Fitting an antibody to a charged surface on a DUF2442 protein

A surface that mixes charged side chains with a small nonpolar patch asks two things of an antibody. Charged groups that lose their water need new partners, and the nonpolar patch needs a cover of matching shape. The target here, a bacterial DUF2442 domain-containing protein, presents such a surface to an antibody Fv. All structures and effects on binding described below come from a structure prediction model, and none has been measured in a laboratory.

The target sequence is: MNPCVKTVQVTDDYSLILQFTDGSRGVYDCKPLLDFGVFKELRDKPYFKRAAVEHGTVVWPHEQDICPDTLYLDSVKLENAT

The starting Fv is: VH: QVQLQESGPGLVKPSETLSLTCTVSGFSDSNLEVHWVRQAPGKGLEWLGVIDTDEDKYYNTPFTSRLTISVDTSKNQFSLKLSSVTAADTAVYYCARMHLDYFLHWGQGTLVTVSS VL: EIVLTQSPDFQSVTPKEKVTITCRASQSISKYLHWYQQKPDQSPKLLIKHASRLESGIPSRFSGSGSGTDFTLTINSLEAEDAATYYCQQGDKMPATFGQGTKLEIK

Backbone model:
């Protein structure tokens, strides 16, 4: 089982900066999602910024969520230590 | 464990400026969004406005001319100023953190009385 | 601005009875309606989120239902400590808005 999301920060270009439970970090680009279904609501920047972590993944107020495996496998990994 | 605490003077004279501070602890530094809500004695909850740590803010329409909300991100301190107060501004003032779209964490509230 | 109207404004109730409080929105808010309990001299406390999801630590005698414009908070067997004022709040659109409140007292 892949690590879950521990923390999330949003960026002003519709990306998520993620820390996972294994200590790794990644950047996930949400822009490809913005044209699809319930994710169209994320286009509103103030709404996008309300992303939070629940149950090991990223969730928005009206229940948009991204599979934690997708976040882990598809994010661009950052070096662990800075 | 997120905690919010309001502070400020409990008595303000009419026509002066009400000034309050909300200190947030136990929260990491992303997407902190703090709302101000007040409650006149025996009355309901009235939403005043919101600010986040990016300093994006929104004021409820009746208050746009008198309300200023600000944040000091280095201290996780949120401030509210309400100018030209009258007795109608007497209330318990709360700060509250919105999680997703609901208020999960509230301060204990501070009573501000406007009286000469 | 989305207006929330609660009913009733006040209710005197007998312990062990079922209590129903309603909240009506001026436009559809889907299921993005939340309920709070406020006891005297205390901050509001979240009871139910998204119309029907019970918040952790809240007794199971509390339940919520509804979608669109009509929502209900139910207390299935009222206890003395449930005497409080109850508020609905919508999270569909900013600004956040609250109902005017419903005060429950014990007979």
């Amino acid at each position: 089982m892949n690590p879950c999301v521990k923390t999330v920060q949003v960026t002003d270009d519709y990306s998520l900066i993620l820390q996972f439970t294994d200590g790794s970090r990644g950047v996930y680009d949400c822009k490809p999602l913005l044209d699809f279904g319930v994710f169209k609501e994320l286009r509103d920047k103030p709404y996008f910024k309300r992303a939070a972590v629940e149950h090991g993944t990223v969730v928005w107020p009206h229940e948009q969520d991204i599979c934690p495996d997708t976040l882990y496998l598809d994010s661009v990994k950052l070096e662990n230590a800075t | 464990q997120v905690q919010l605490q309001e502070s400020g003077p409990g008595l303000v004279k009419p026509s002066e400026t009400l000034s309050l501070t909300c200190t947030v602890s136990g929260f990491s530094d992303s997407n902190l969004e703090v709302h101000w809500v007040r409650q006149a004695p025996g009355k309901g909850l009235e939403w005043l406005g919101v600010i986040d740590t990016d300093e994006d803010k929104y004021y409820n329409t009746p208050f746009t001319s008198r309300l200023t909300i600000s944040v000091d991100t280095s201290k996780n301190q949120f401030s509210l100023k309400l100018s030209s107060v009258t007795a109608a501004d007497t209330a318990v003032y709360y700060c509250a953190r919105m999680h997703l779209d609901y208020f999960l964490h509230w301060g204990q509230g501070t009573l501000v009385t406007v009286s000469s | 601005e989305i207006v929330l109207t609660q009913s009733p404004d006040f209710q005197s109730v007998t312990p062990k009875e079922k209590v129903t409080i309603t909240c009506r929105a001026s436009q559809s808010i889907s299921k993005y309606l939340h309920w709070y309990q406020q006891k005297p001299d205390q901050s509001p406390k979240l009871l139910i989120k998204h119309a029907s999801r019970l918040e952790s630590g809240i007794p199971s005698r509390f339940s919520g239902s509804g979608s669109g414009t009509d929502f209900t908070l139910t207390i299935n067997s009222l206890e003395a400590e449930d005497a409080a004022t109850y508020y609905c709040q919508q999270g569909d659109k900013m600004p956040a808005t609250f109902g005017q409140g419903t005060k429950l007292e014990i007979k």

Antibody residues carry the prefix HC for the heavy chain or LC for the light chain, and residues without a prefix belong to the target. Numbering runs sequentially along each chain and follows no antibody scheme.

In the starting complex, HC D52, HC D54 and HC D56 of CDR-H2 form salt bridges with K49, while HC E33 pairs with R50. In CDR-H3, HC L100 lies against A52, W60 and P61, and HC H99 hydrogen bonds to E54. The light chain mainly meets the loop from P61 to E63. Each candidate is made from, and compared with, the incumbent, meaning the best design so far.

The first candidate, HC N31F, leaves predicted affinity essentially unchanged. The asparagine, in CDR-H1, only grazes V10, K49 and A51, whereas the phenylalanine rests against K49. An aromatic ring can cover the hydrocarbon part of a lysine, but that brings no evident benefit here, and the starting design remains the incumbent.

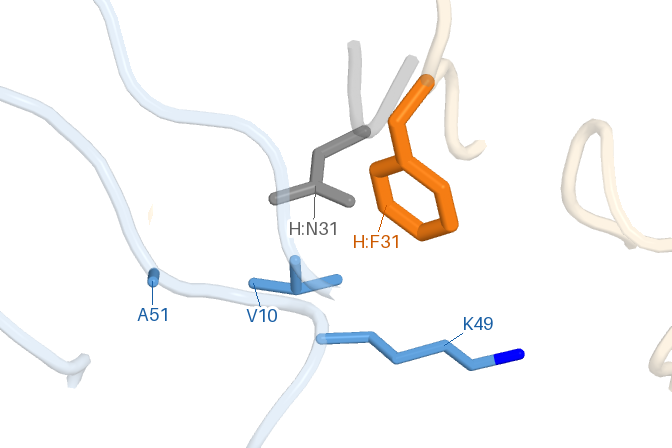
HC N31F is shown with V10, K49 and A51, with the old side chain in gray, the new one in orange and target residues in blue. Each close-up shows one of several predicted models, with close polar atoms joined by dashes; the text counts only contacts that most of the models share.

With HC N31L, predicted affinity is again about the same. Leucine also settles against K49. Elsewhere, the HC L100 backbone gains a hydrogen bond to R50 and LC H50 meets E63, while LC Y32 loses its hydrogen bond to the H62 backbone. Neither nonpolar replacement improves on asparagine, which stays.

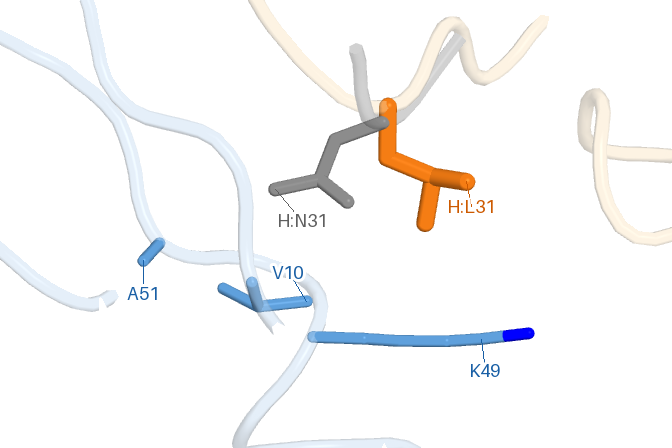
HC N31L is shown beside target residues V10, K49 and A51.

LC D92A, in CDR-L3, makes no appreciable difference to predicted affinity. Aspartate and alanine both make only glancing contact with H62, so the carboxylate appears to contribute little in this pose.

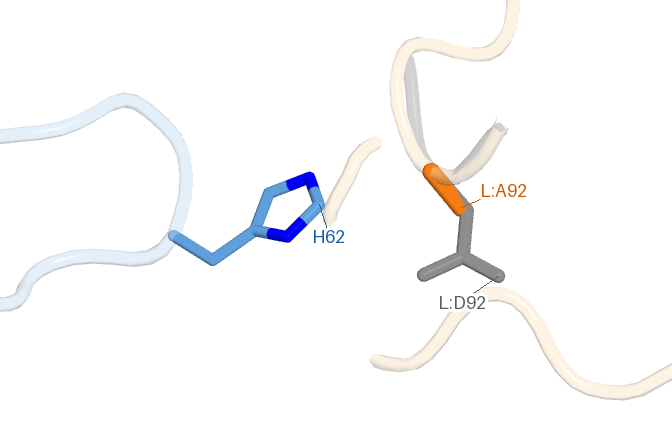
LC D92A is shown with target residue H62.

Predicted affinity holds steady with HC S30N. The CDR-H1 serine lies against Q9, while the asparagine instead hydrogen bonds to the backbone of A51. One modest contact seems to replace another of similar worth.

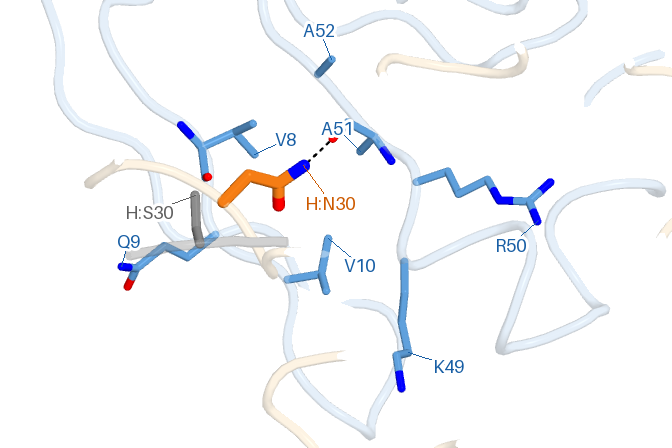
HC S30N is shown with the target segments V8 to V10 and K49 to A52.

The candidate LC D92L is level with the incumbent in predicted affinity. Leucine, like the aspartate it replaces, hardly reaches H62, so its added nonpolar surface probably finds little to cover.

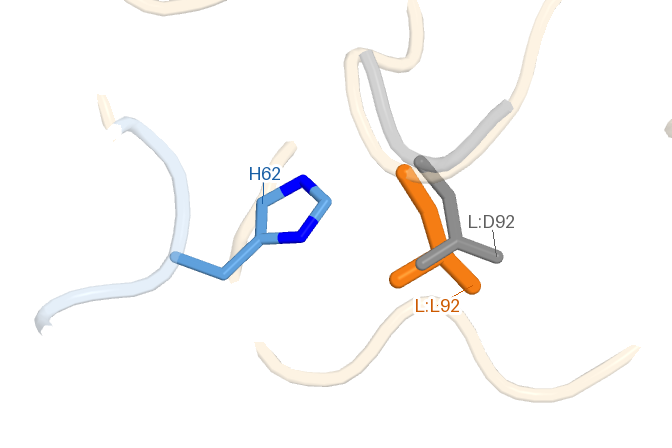
LC D92L is shown near target residue H62.

For HC L100I, predicted affinity is far lower. The original leucine fits against A52, W60 and P61, but the isoleucine variant cannot be placed on the target with confidence, leaving no new contacts to examine. The two residues are isomers, which suggests that shape matters here. Isoleucine branches closer to the backbone and may fit the patch poorly or disturb CDR-H3.

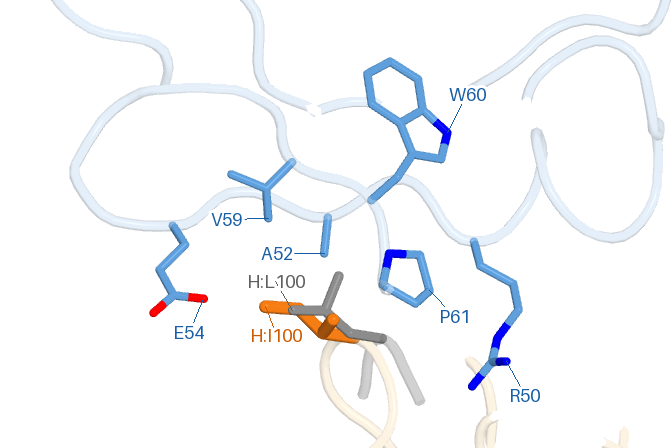
The site of HC L100I is shown with target residues including A52, V59, W60 and P61.

HC S30L has little effect on predicted affinity. Leucine keeps the contact that serine makes with Q9, and HC N31 now touches Q9 too, but the hydrogen bond from LC Y32 to the H62 backbone disappears. This position seems tolerant of both polar and nonpolar side chains.

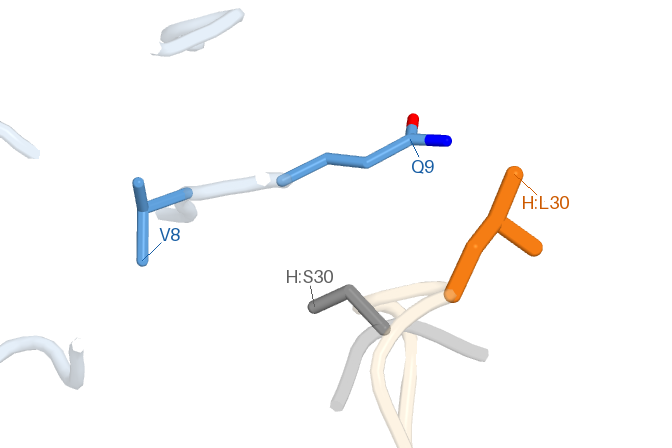
HC S30L is shown with target residues V8 and Q9.

Predicted affinity is about the same after LC K31S. The CDR-L1 lysine lies against E63 and forms a salt bridge with it, whereas serine makes no lasting contact, and LC Y32 again loses its hydrogen bond. A salt bridge may barely repay the cost of taking water from its two charges, which could explain why this one is dispensable. The incumbent is still the starting design.

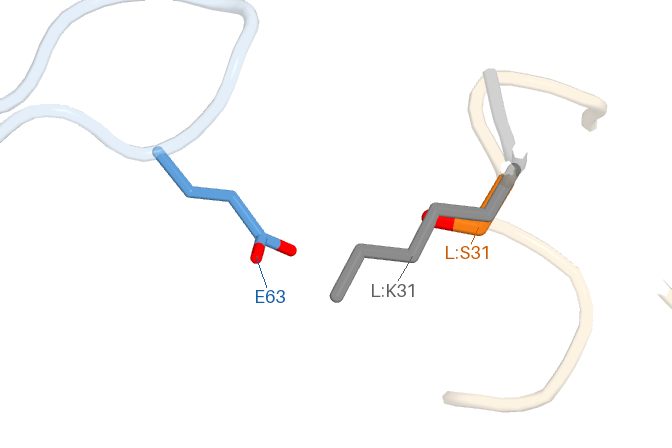
LC K31S is shown with target residue E63.

With LC H50L, in CDR-L2, predicted affinity increases. The histidine hydrogen bonds to the P61 backbone, and the leucine instead leans on E63. Around it, the framework residue LC K49 gains a salt bridge to E54, HC H99 presses against E54, and the LC G91 backbone hydrogen bonds to R50, although the bond from LC Y32 to the H62 backbone is lost. The benefit may come from this wider resettling as much as from the leucine's own contact. This candidate becomes the incumbent.

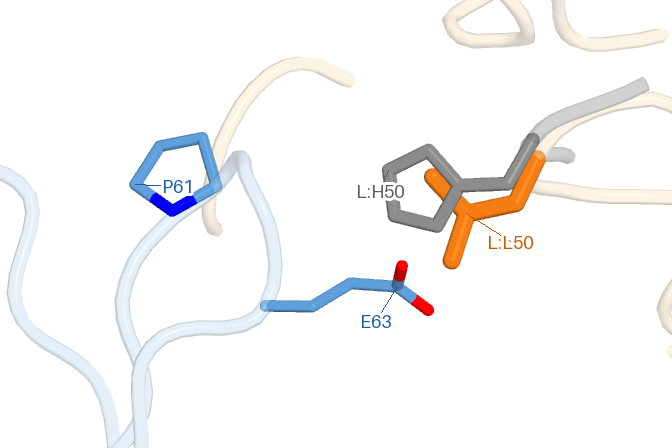
LC H50L is shown with target residues P61 and E63.

Adding LC A96E gives higher predicted affinity. The CDR-L3 alanine has no persistent contact with the target, but glutamate reaches R50 and forms a salt bridge. HC M98 also comes against R50, while HC L100 loses a contact with V59. The broad guanidinium group of arginine can engage more than one carboxylate, so an acid from each chain plausibly holds it better than HC E33 alone. The incumbent is now LC H50L + LC A96E.

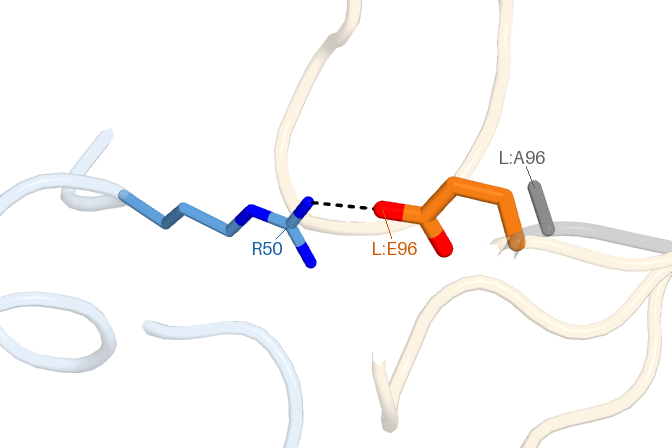
LC A96E is shown with target residue R50.

On this background, LC D92E leaves predicted affinity much as it is. The aspartate by now hydrogen bonds to H62, and glutamate preserves that bond while adding some packing against the same residue. The extra methylene offers no clear advantage, so aspartate is retained.

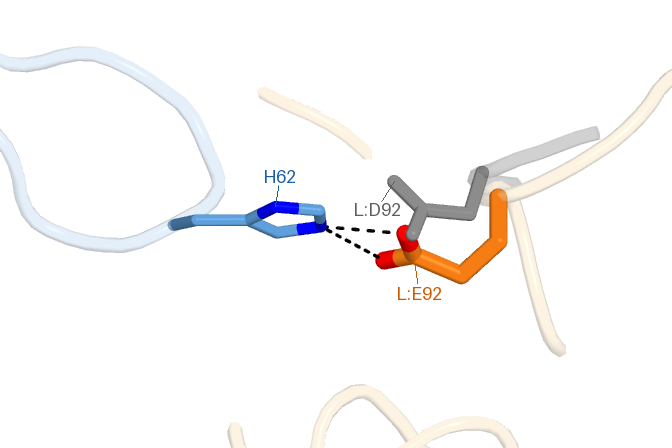
LC D92E is shown beside target residue H62.

Predicted affinity decreases with LC Y32L. Both the CDR-L1 tyrosine and the leucine lie against H62, so the contacts alone do not explain the loss. One possibility is that a flat aromatic ring matches the histidine better than a branched aliphatic group does. Tyrosine stays.

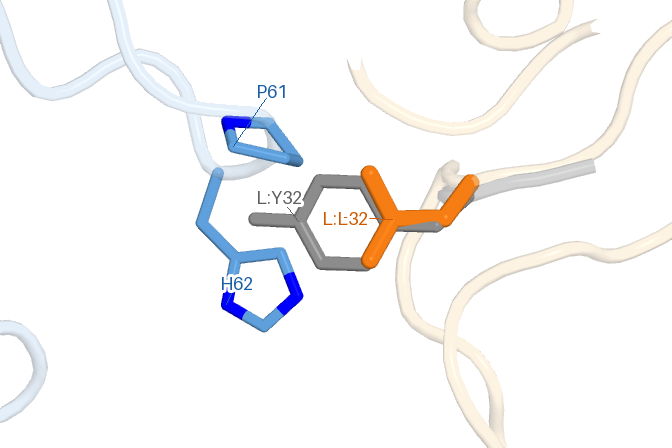
LC Y32L is shown with target residues P61 and H62.

Under HC L100Q, predicted affinity decreases sharply. As with isoleucine, the model finds no reliable arrangement of the complex. Glutamine would bring a polar amide to the patch of A52, W60 and P61 that leucine covers. Together, the two mutations suggest that this position needs both nonpolar character and a particular shape.

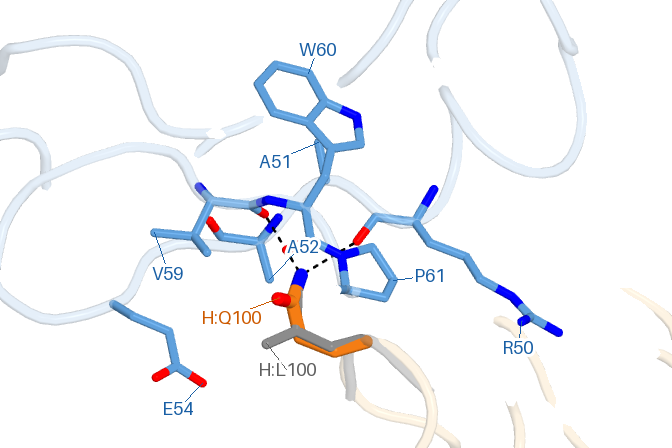
The site of HC L100Q is shown with target residues including R50, A52, W60 and P61.

The candidate HC H99Y has lower predicted affinity than the incumbent. Tyrosine keeps the histidine's hydrogen bond to E54, adds one to the V53 backbone, and lies against A52 and E54. However, HC Y102 loses its hydrogen bond to E54, LC L50 leaves E63, and the LC G91 backbone switches from R50 to H62. The larger ring apparently makes its own contacts at the expense of its neighbours, and histidine is kept.

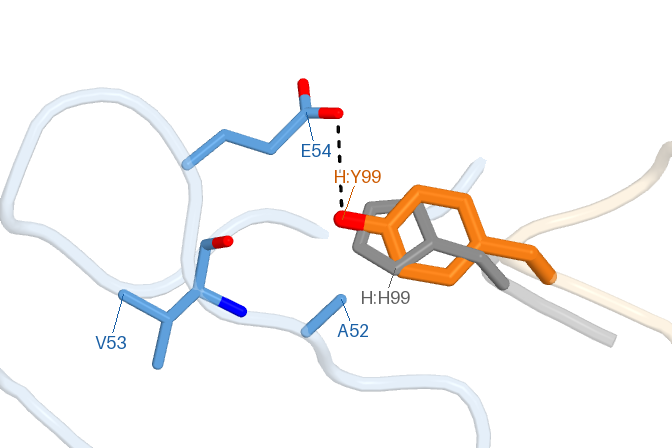
HC H99Y is shown with target residues A52, V53 and E54.

Predicted affinity is higher with HC S28L. The CDR-H1 serine makes no stable contact, and the leucine itself only brushes T7. The clearer changes occur on either side, where HC F27 now rests on K6 and T7 and HC D29 on V53. The mutation may therefore act indirectly, by changing how the loop sits against the target's strands. It is carried forward.

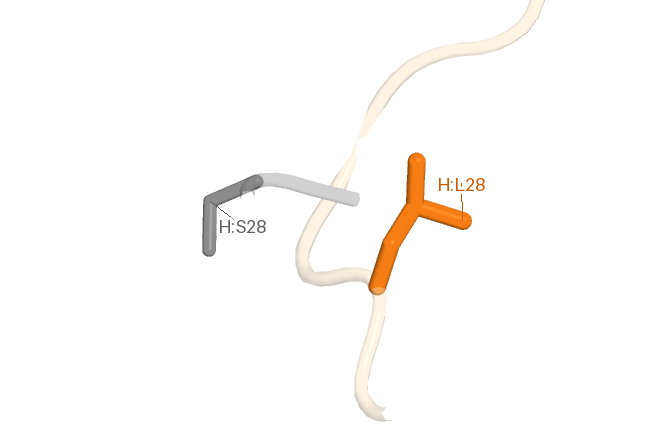
HC S28L is shown with the old binder laid onto the new pose and no target residue near enough to be drawn.

The best design of the series is HC S28L + LC H50L + LC A96E. Its predicted affinity is far higher than that of the starting Fv, and its interface is modelled with confidence.

Its sequence is: VH: QVQLQESGPGLVKPSETLSLTCTVSGFLDSNLEVHWVRQAPGKGLEWLGVIDTDEDKYYNTPFTSRLTISVDTSKNQFSLKLSSVTAADTAVYYCARMHLDYFLHWGQGTLVTVSS VL: EIVLTQSPDFQSVTPKEKVTITCRASQSISKYLHWYQQKPDQSPKLLIKLASRLESGIPSRFSGSGSGTDFTLTINSLEAEDAATYYCQQGDKMPETFGQGTKLEIK

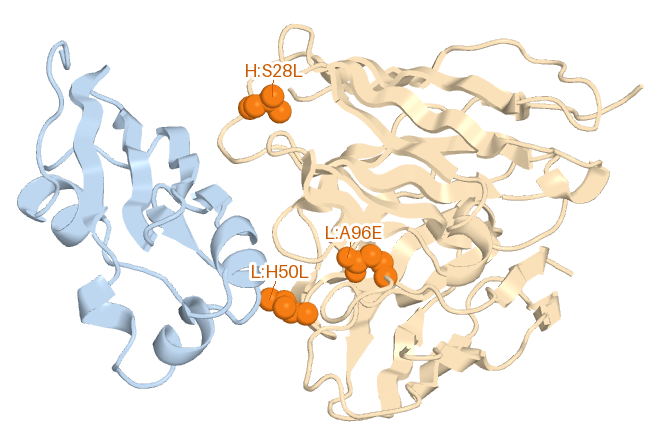
The final complex is shown with the target in pale blue, the binder in pale orange and the side chains that differ from the start as orange spheres.

Against this target, the predictions favor a closely fitted nonpolar contact accompanied by complementary charges. The most sensitive position tested is HC 100, where leucine covers A52, W60 and P61. R50 is best served by acids from both chains, HC E33 and LC E96. The aspartates HC D52, HC D54 and HC D56 pair with K49, although no candidate tests their worth. E54 is met by HC H99, HC Y102 and LC K49, and H62 prefers tyrosine to leucine at LC 32. Leucine is favored at LC 50, beside E63, and at HC 28, apparently in part because other residues then make better contact.

The predictions argue against isoleucine or glutamine at HC 100, tyrosine at HC 99, and exchanging the ring at LC 32 for leucine. They are largely indifferent to the mutations tried at HC 30, HC 31, LC 31 and LC 92. Added contacts at the mutated residue do not by themselves raise predicted affinity, so each side chain is best judged by its effect on the whole interface.